Interviewer: The target is DarP, a ribosomal maturation protein from Escherichia coli O81: MTKQPEDWLDDVPGDDIEDEDDEIIWVSKSEIKRDAEELKRLGAEIVDLGKNALDKIPLDADLRAAIELAQRIKMEGRRRQLQLIGKMLRQRDVEPIRQALDKLKNRHNQQVVLFHKLENLRDRLIDQGDDAIAEVLNLWPDADRQQLRTLIRNAKKEKEGNKPPKSARQIFQYLRELAENEG

The starting binder is a nanobody: EVQLVESGGGLVQPGRSLTLSCAASGFTVSTSDMGWYRQAPGKQRELVALIWGSSTYYADSVKGRFTISRDNAKNSIYLQMNSLRPEDTALYYCAKVPVNPDDDEYEDFVYWGQGTQVTVSS

Structure prediction before any mutation:
Amino acid sequence: MTKQPEDWLDDVPGDDIEDEDDEIIWVSKSEIKRDAEELKRLGAEIVDLGKNALDKIPLDADLRAAIELAQRIKMEGRRRQLQLIGKMLRQRDVEPIRQALDKLKNRHNQQVVLFHKLENLRDRLIDQGDDAIAEVLNLWPDADRQQLRTLIRNAKKEKEGNKPPKSARQIFQYLRELAENEG
Amino acid sequence: EVQLVESGGGLVQPGRSLTLSCAASGFTVSTSDMGWYRQAPGKQRELVALIWGSSTYYADSVKGRFTISRDNAKNSIYLQMNSLRPEDTALYYCAKVPVNPDDDEYEDFVYWGQGTQVTVSS
Repeated sequence: MTKQPEDWLDDVPGDDIEDEDDEIIWVSKSEIKRDAEELKRLGAEIVDLGKNALDKIPLDADLRAAIELAQRIKMEGRRRQLQLIGKMLRQRDVEPIRQALDKLKNRHNQQVVLFHKLENLRDRLIDQGDDAIAEVLNLWPDADRQQLRTLIRNAKKEKEGNKPPKSARQIFQYLRELAENEG
Repeated sequence: EVQLVESGGGLVQPGRSLTLSCAASGFTVSTSDMGWYRQAPGKQRELVALIWGSSTYYADSVKGRFTISRDNAKNSIYLQMNSLRPEDTALYYCAKVPVNPDDDEYEDFVYWGQGTQVTVSS
């Protein structure tokens, strides 16, 4: 099974052939159309990136300008611009671009998992108090028990009074700092 | 540089809805604590809604009527305002809300946009 939807079911014939003999490699009209559609999708992925992520993609000046234009225009103009970007990608080696996109996606997923784990721990600290503090100290022995108790007490008061969750946010930031430090 | 651009405000009748948008640049919305504040004429600015991680907060005056949301791909946040009341009339600001243990003694600023006016009037 491919890692992508049906649009990627047809492998490029060259990937299956390592024979040095001059075998005829047939490229059907349907395969040429699918290749063009794949490059249009790649272009659309790049156009959908935020500005910071876009800076991490290896784009030459002409391609970058075309992508930035597509980000600013809407509706019919955007569709035409995406077709142009697809054609421009056809004239380039897109593998460095694909690798950069994959790297961004993997880093994002790892950050999401860590983020959710820290949120769950914050919620347990607020709900369970000292029992969860012991868990934090098992994970990070240098954590400040007194600071955590103060933050937890204040977070409970804020929750009961439906006040802005200043202390709950500080607990999360503290846990995040603990997780990012090796000490 | 941090920039926040609010849009979507306007004049509406009581009971109607509006959606406010905030486009952010210079930082990543998905890993930031983001909020909507409002300020009516002659009143202090108040926090209306906050989104932080997978959690949300709403002031009592809007709870059940307003919904904050985030679109990470567009680096933007939104405020869906339903069942609007004349008391919701205010200038609405999008904000990046810093987490700083020293904020109790420090008046450093939450980053703000220019605001978008919402007027609820019959």

How does it sit?

Designer: Numbering each chain sequentially, without an antibody scheme, the binder's CDR2 puts Trp52 against target Arg122, Pro165, Ala168 and Arg169, and Tyr57 along the target loop from Asn162 to Pro165. Binder Ser54 and Ser55 hydrogen-bond to target Glu119 and Arg122, respectively. Target Arg169 forms a salt bridge with binder Asp33 and hydrogen bonds with the CDR3 backbone. Every structure and effect here comes from computed predictions, not measurements.

Interviewer: The first step is Pro98Gln with Val99Leu. Worth it?

Designer: Not for binding; no real change is expected. Leucine touches the same target residues as valine. Position 98 loses its backbone hydrogen bond to target Arg169, while binder Asp108 gains a salt bridge there, perhaps compensating.

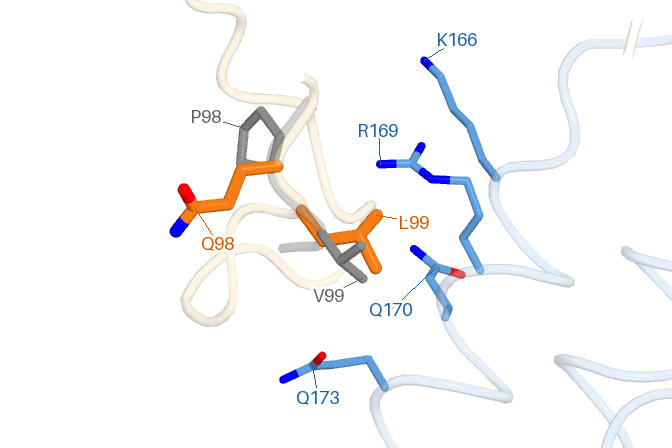
Pro98Gln and Val99Leu near target Lys166, Arg169, Gln170 and Gln173, with old side chains gray, new ones orange and target residues blue. Throughout, dashed lines are the polar contacts of just the one model drawn; the text follows the consensus of the predictions, so the two can differ.

Interviewer: Is Trp52Val with Tyr57Gln better, worse or the same as the parent, the best design so far?

Designer: Far worse, by prediction, with no reliable placement on the target. Both rings lay against target Pro165, so removing them together plausibly strips away much of the packing surface.

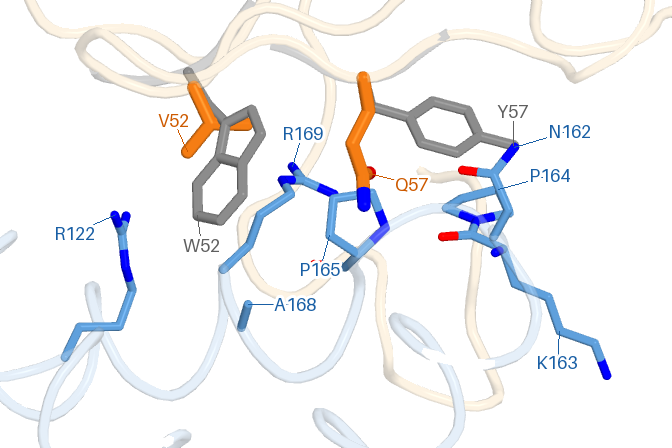
Trp52Val and Tyr57Gln overlaid on the parent's pose, near target Arg122, Asn162 to Pro165, and Arg169.

Interviewer: If we introduced Thr28Ser and Trp52Ser, should we expect improvement?

Designer: No, expect a steep decline and an uncertain pose. Binder Thr28 had no steady contact, so I suspect position 52, where a small polar serine cannot cover what tryptophan did.

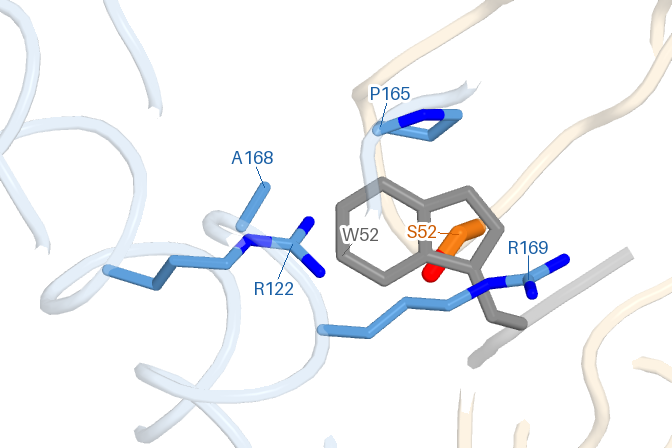
Trp52Ser beside target Arg122, Pro165, Ala168 and Arg169.

Interviewer: What would Phe27Arg with Pro98Leu do to binding strength?

Designer: It is predicted to weaken it greatly, leaving no trustworthy pose. Binder Phe27 had no steady contact but may support CDR1, while Pro98 may shape the backbone that meets target Arg169. Either loss could matter.

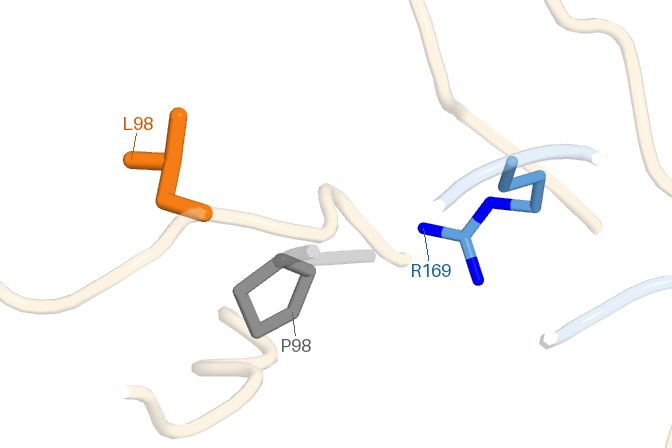
Pro98Leu overlaid on the parent's pose, beside target Arg169.

Interviewer: With Gly53Asn and Pro101Glu, does the binder become less sticky?

Designer: No, it is modelled as about equally sticky. Binder Asn53 rests against target Glu119 and Phe172, where glycine offered little, without evident benefit. Position 101 only grazes target Gln170 either way.

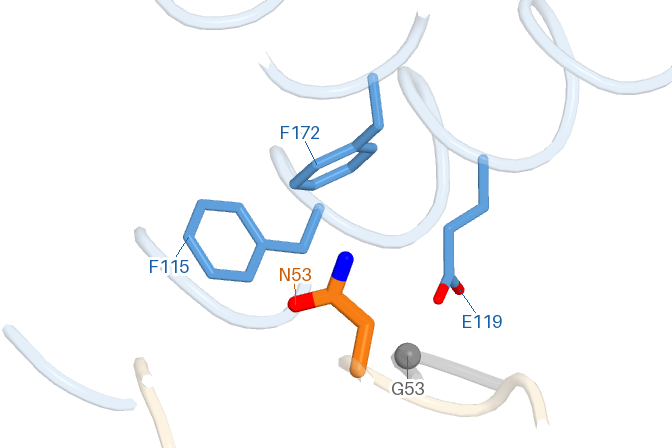
Gly53Asn beside target Phe115, Glu119 and Phe172.

Interviewer: Is Tyr57Trp with Asn100Gly worth making?

Designer: Probably, yes. A gain in binding is predicted, and this becomes the parent. The larger ring keeps the loop packing and adds hydrogen bonding, including to the backbone of target Lys163. Binder Gly100 gains a backbone hydrogen bond to target Gln170, perhaps through glycine's flexibility. Binder Trp52 loses contact with target Arg122 and Ala168. Neither mutation can take the credit alone.

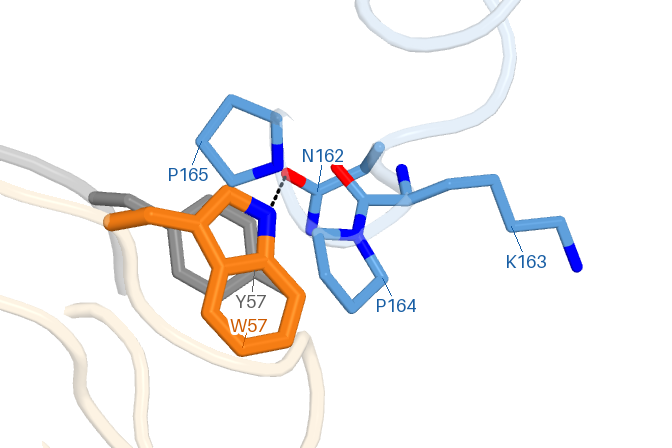
Tyr57Trp beside target Asn162, Lys163, Pro164 and Pro165.

Interviewer: How does Phe109Tyr with Val110Ala compare with this parent?

Designer: About the same in predicted binding, so it isn't kept. Neither position steadily touches the target, before or after.

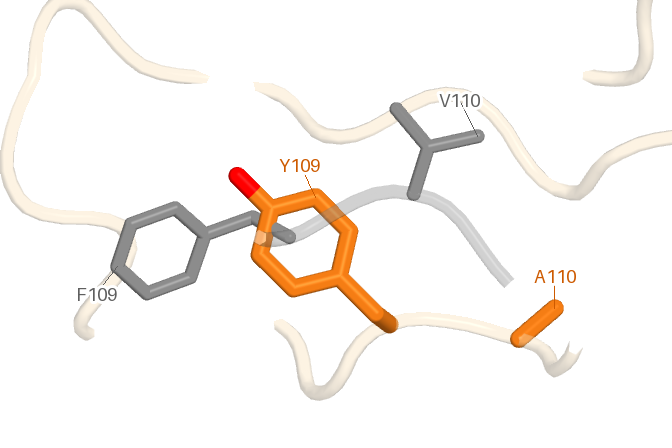
Phe109Tyr and Val110Ala, with the parent overlaid on the variant's pose and no target residue close enough to draw.

Interviewer: Should we expect improvement from Thr31Asn, Ser55His, Trp57Tyr and Gly100Asp together?

Designer: No, expect a large decline, with no dependable pose. The mutations alter residues that hydrogen-bonded to target Arg122, Asn162, Lys163 and Gln170. Tyrosine served at 57 in the starting design, so that reversal alone seems an insufficient explanation.

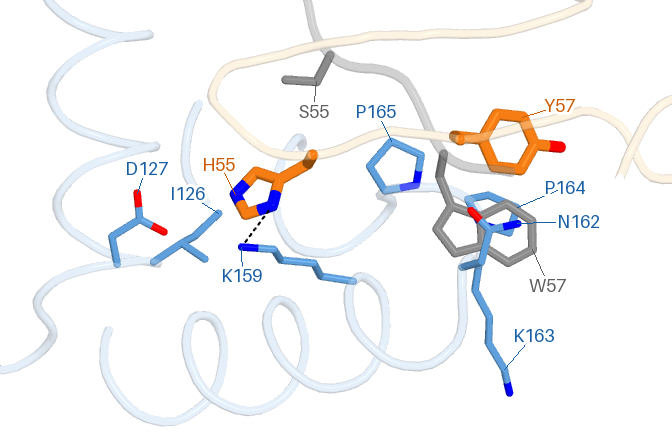
Trp57Tyr and Ser55His near target Ile126, Asp127, Lys159 and Asn162 to Pro165.

Interviewer: What do you expect from Leu50Gln, Gly53Phe, Val99Thr and Asp103Tyr?

Designer: Much weaker predicted binding, and the placement becomes unclear. Two nonpolar contact residues turn polar, position 53 gains bulk, and an acid beside target Lys166 disappears. I can't separate their effects.

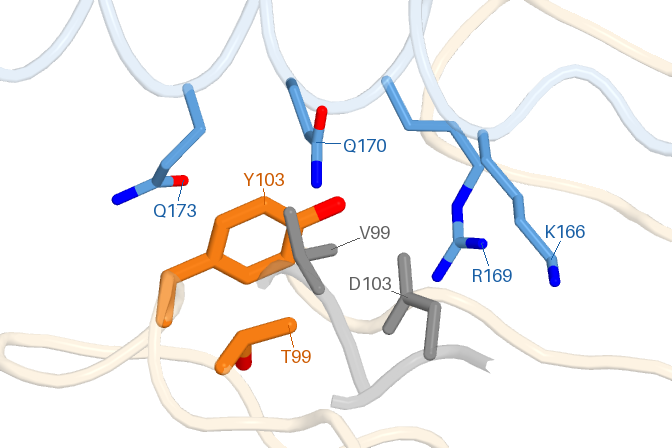
Asp103Tyr and Val99Thr overlaid on the parent's pose, near target Lys166, Arg169, Gln170 and Gln173.

Interviewer: Does Pro98Trp with Val99Asn make it less sticky?

Designer: Yes, less sticky in the prediction, and the pose shifts. Binder Asn99 hydrogen-bonds to target Arg169, but valine's packing goes, as do the backbone hydrogen bonds from binder positions 97, 98 and 100. That suggests the shape of CDR3 matters.

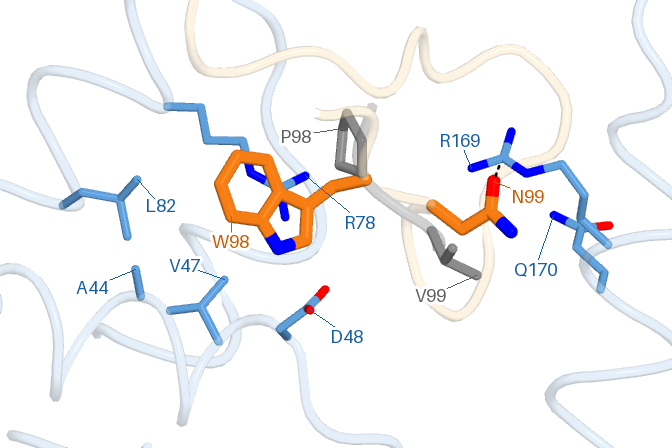
Pro98Trp and Val99Asn, with the parent overlaid on the variant's pose, near target residues including Asp48, Arg78, Arg169 and Gln170.

Interviewer: Next comes Gly53Val with Phe109Tyr. Worthwhile?

Designer: Probably, yes. Binding is predicted to rise, and both carry forward. Glycine barely reached the target, whereas valine nestles against its Phe115, Glu119 and Phe172. Binder Tyr109 has no steady contact, making valine the likelier cause. A compact nonpolar group may suit those phenylalanines better than asparagine did.

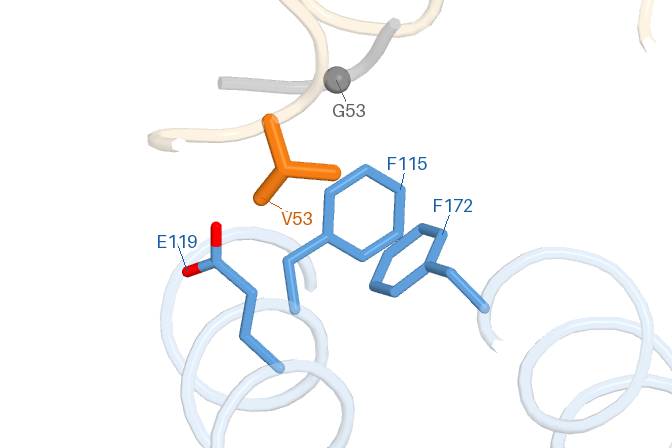
Gly53Val beside target Phe115, Glu119 and Phe172.

Interviewer: Trp52Gln with Ser54Asn: better, worse or the same?

Designer: Far worse, as computed, with no credible pose to inspect. The pair removes the ring against target Pro165 and Arg169 and may disturb the serine's hydrogen bonds to target Glu119.

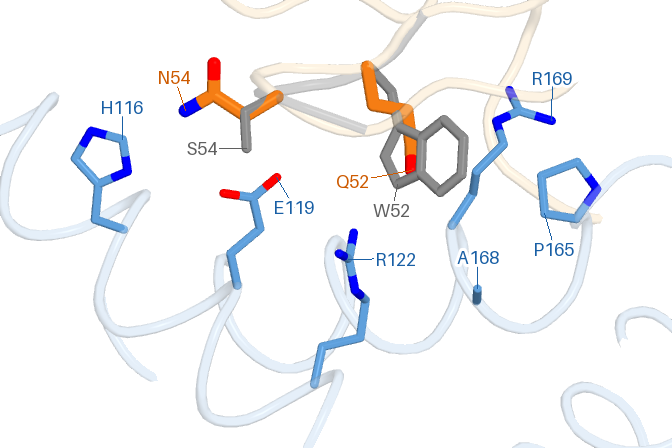
Trp52Gln and Ser54Asn overlaid on the parent's pose, near target Glu119, Arg122, Pro165 and Arg169.

Interviewer: If we introduced Trp52Phe, Tyr106Ala, Glu107Asp and Val110Ala, should the binder improve?

Designer: Yes, improvement is expected, and all four join the parent. Phenylalanine keeps the packing against target Pro165 and Arg169 and regains contact with Arg122. The smaller ring may fit better, though the other three mutations, which lack steady contacts, could help indirectly.

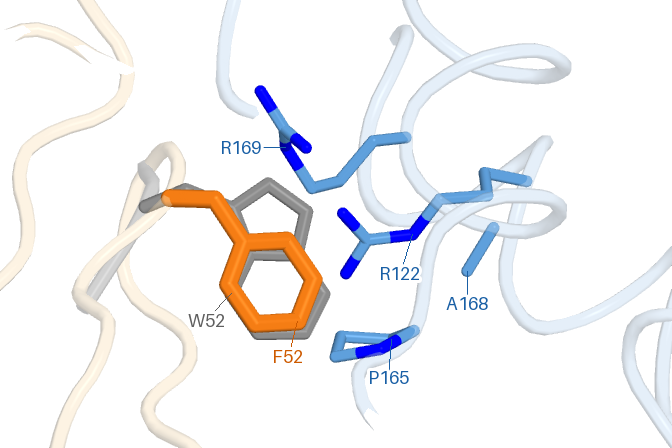
Trp52Phe beside target Arg122, Pro165, Ala168 and Arg169.

Interviewer: What, if anything, would Ser55Ile with Asp103Asn do to binding?

Designer: Expect it to weaken sharply. Isoleucine touches target Arg122 and Pro165, but serine's hydrogen bonds to target Glu119 and Arg122 vanish. Neutral asparagine gives up the salt bridge to target Lys166, and binder Val97 lets go of target Arg169. New packing apparently cannot repay those polar losses.

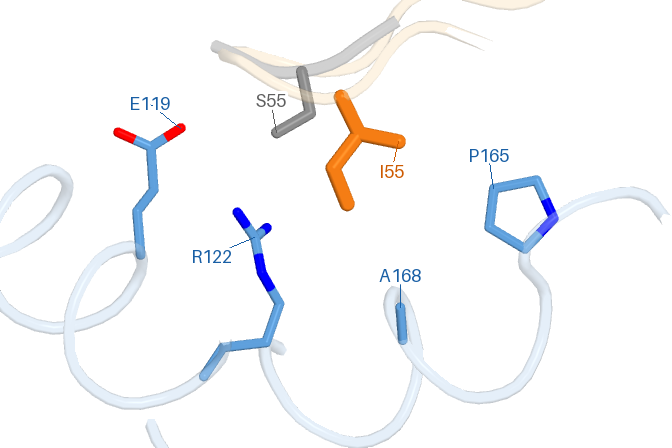
Ser55Ile beside target Glu119, Arg122, Pro165 and Ala168.

Interviewer: With Phe52Gln and Val53Ser, is the binder less sticky?

Designer: Yes, it is modelled as less sticky. Glutamine hydrogen-bonds to the backbone of target Arg169, and serine to target Glu119, but these positions stop packing against target Phe115, Arg122 and Pro165. Nonpolar coverage seems more valuable here than extra hydrogen bonds.

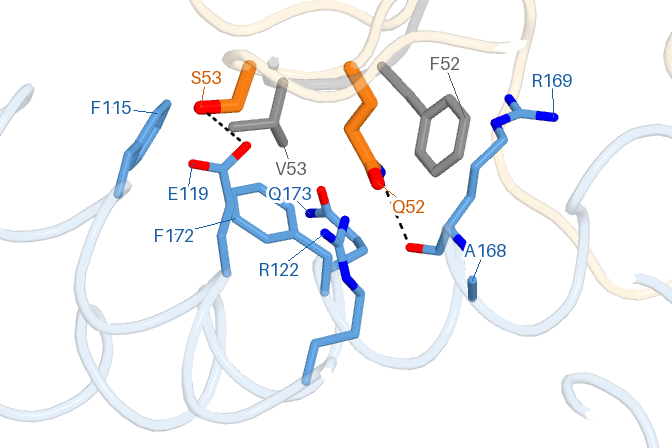
Phe52Gln and Val53Ser near target Phe115, Glu119, Arg122, Arg169 and Phe172.

Interviewer: Are Ser30Val, Val53Thr, Ser54Arg and Tyr58Phe worth it together?

Designer: Probably not; binding is predicted to fall. Binder Arg54 gains a salt bridge to target Glu119, but binder Ser55 loses its hydrogen bonds there, and binder Val99 leaves target Gln173. In the binder, Thr53 keeps its packing, Phe58 keeps its backbone bond, and Val30 hardly reaches the target. Disturbing the serine pair is one possible cause.

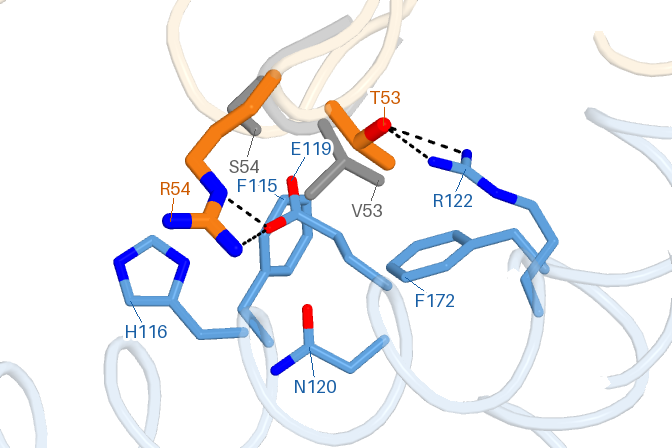
Val53Thr and Ser54Arg near target Phe115, Glu119, Asn120, Arg122 and Phe172.

Interviewer: Which design comes out best overall?

Designer: The one carrying Trp52Phe, Gly53Val, Tyr57Trp, Asn100Gly, Tyr106Ala, Glu107Asp, Phe109Tyr and Val110Ala. It is predicted to bind far better than the start, with a confidently modelled interface.

Its sequence is: EVQLVESGGGLVQPGRSLTLSCAASGFTVSTSDMGWYRQAPGKQRELVALIFVSSTWYADSVKGRFTISRDNAKNSIYLQMNSLRPEDTALYYCAKVPVGPDDDEADDYAYWGQGTQVTVSS

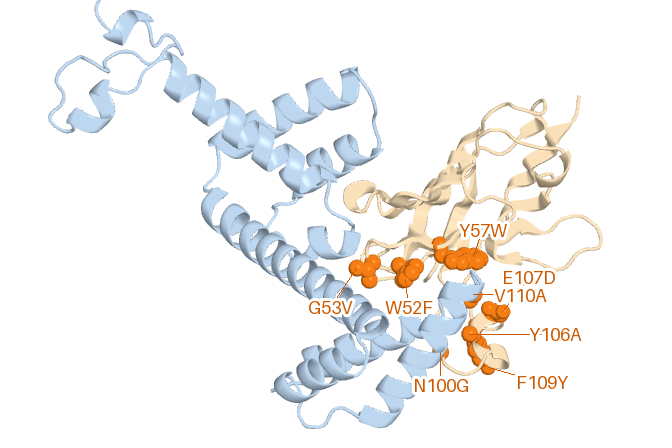
The final complex, with the target pale blue, the binder pale orange and side chains that differ from the start as orange spheres.

Interviewer: So what does this target want from a binder?

Designer: The predictions favor an aromatic ring at binder position 52, against target Pro165 and Arg169, and a compact nonpolar residue at 53, against target Phe115 and Phe172. They favor serines at 54 and 55 for hydrogen bonds around target Glu119 and Arg122, and tryptophan at 57 along the target's Asn162 loop.

In CDR3, they favor Val97, Pro98, Val99 and Gly100 laid against target Arg169 and Gln170, although glutamine at 98 with leucine at 99 is tolerated. Acids at binder 33 and 103 pair with target Arg169 and Lys166.

They disfavor variants that lose the ring at 52, enlarge the serines or break up the run of CDR3 backbone bonds. Because the mutations came in groups, each preference at a single position remains an inference.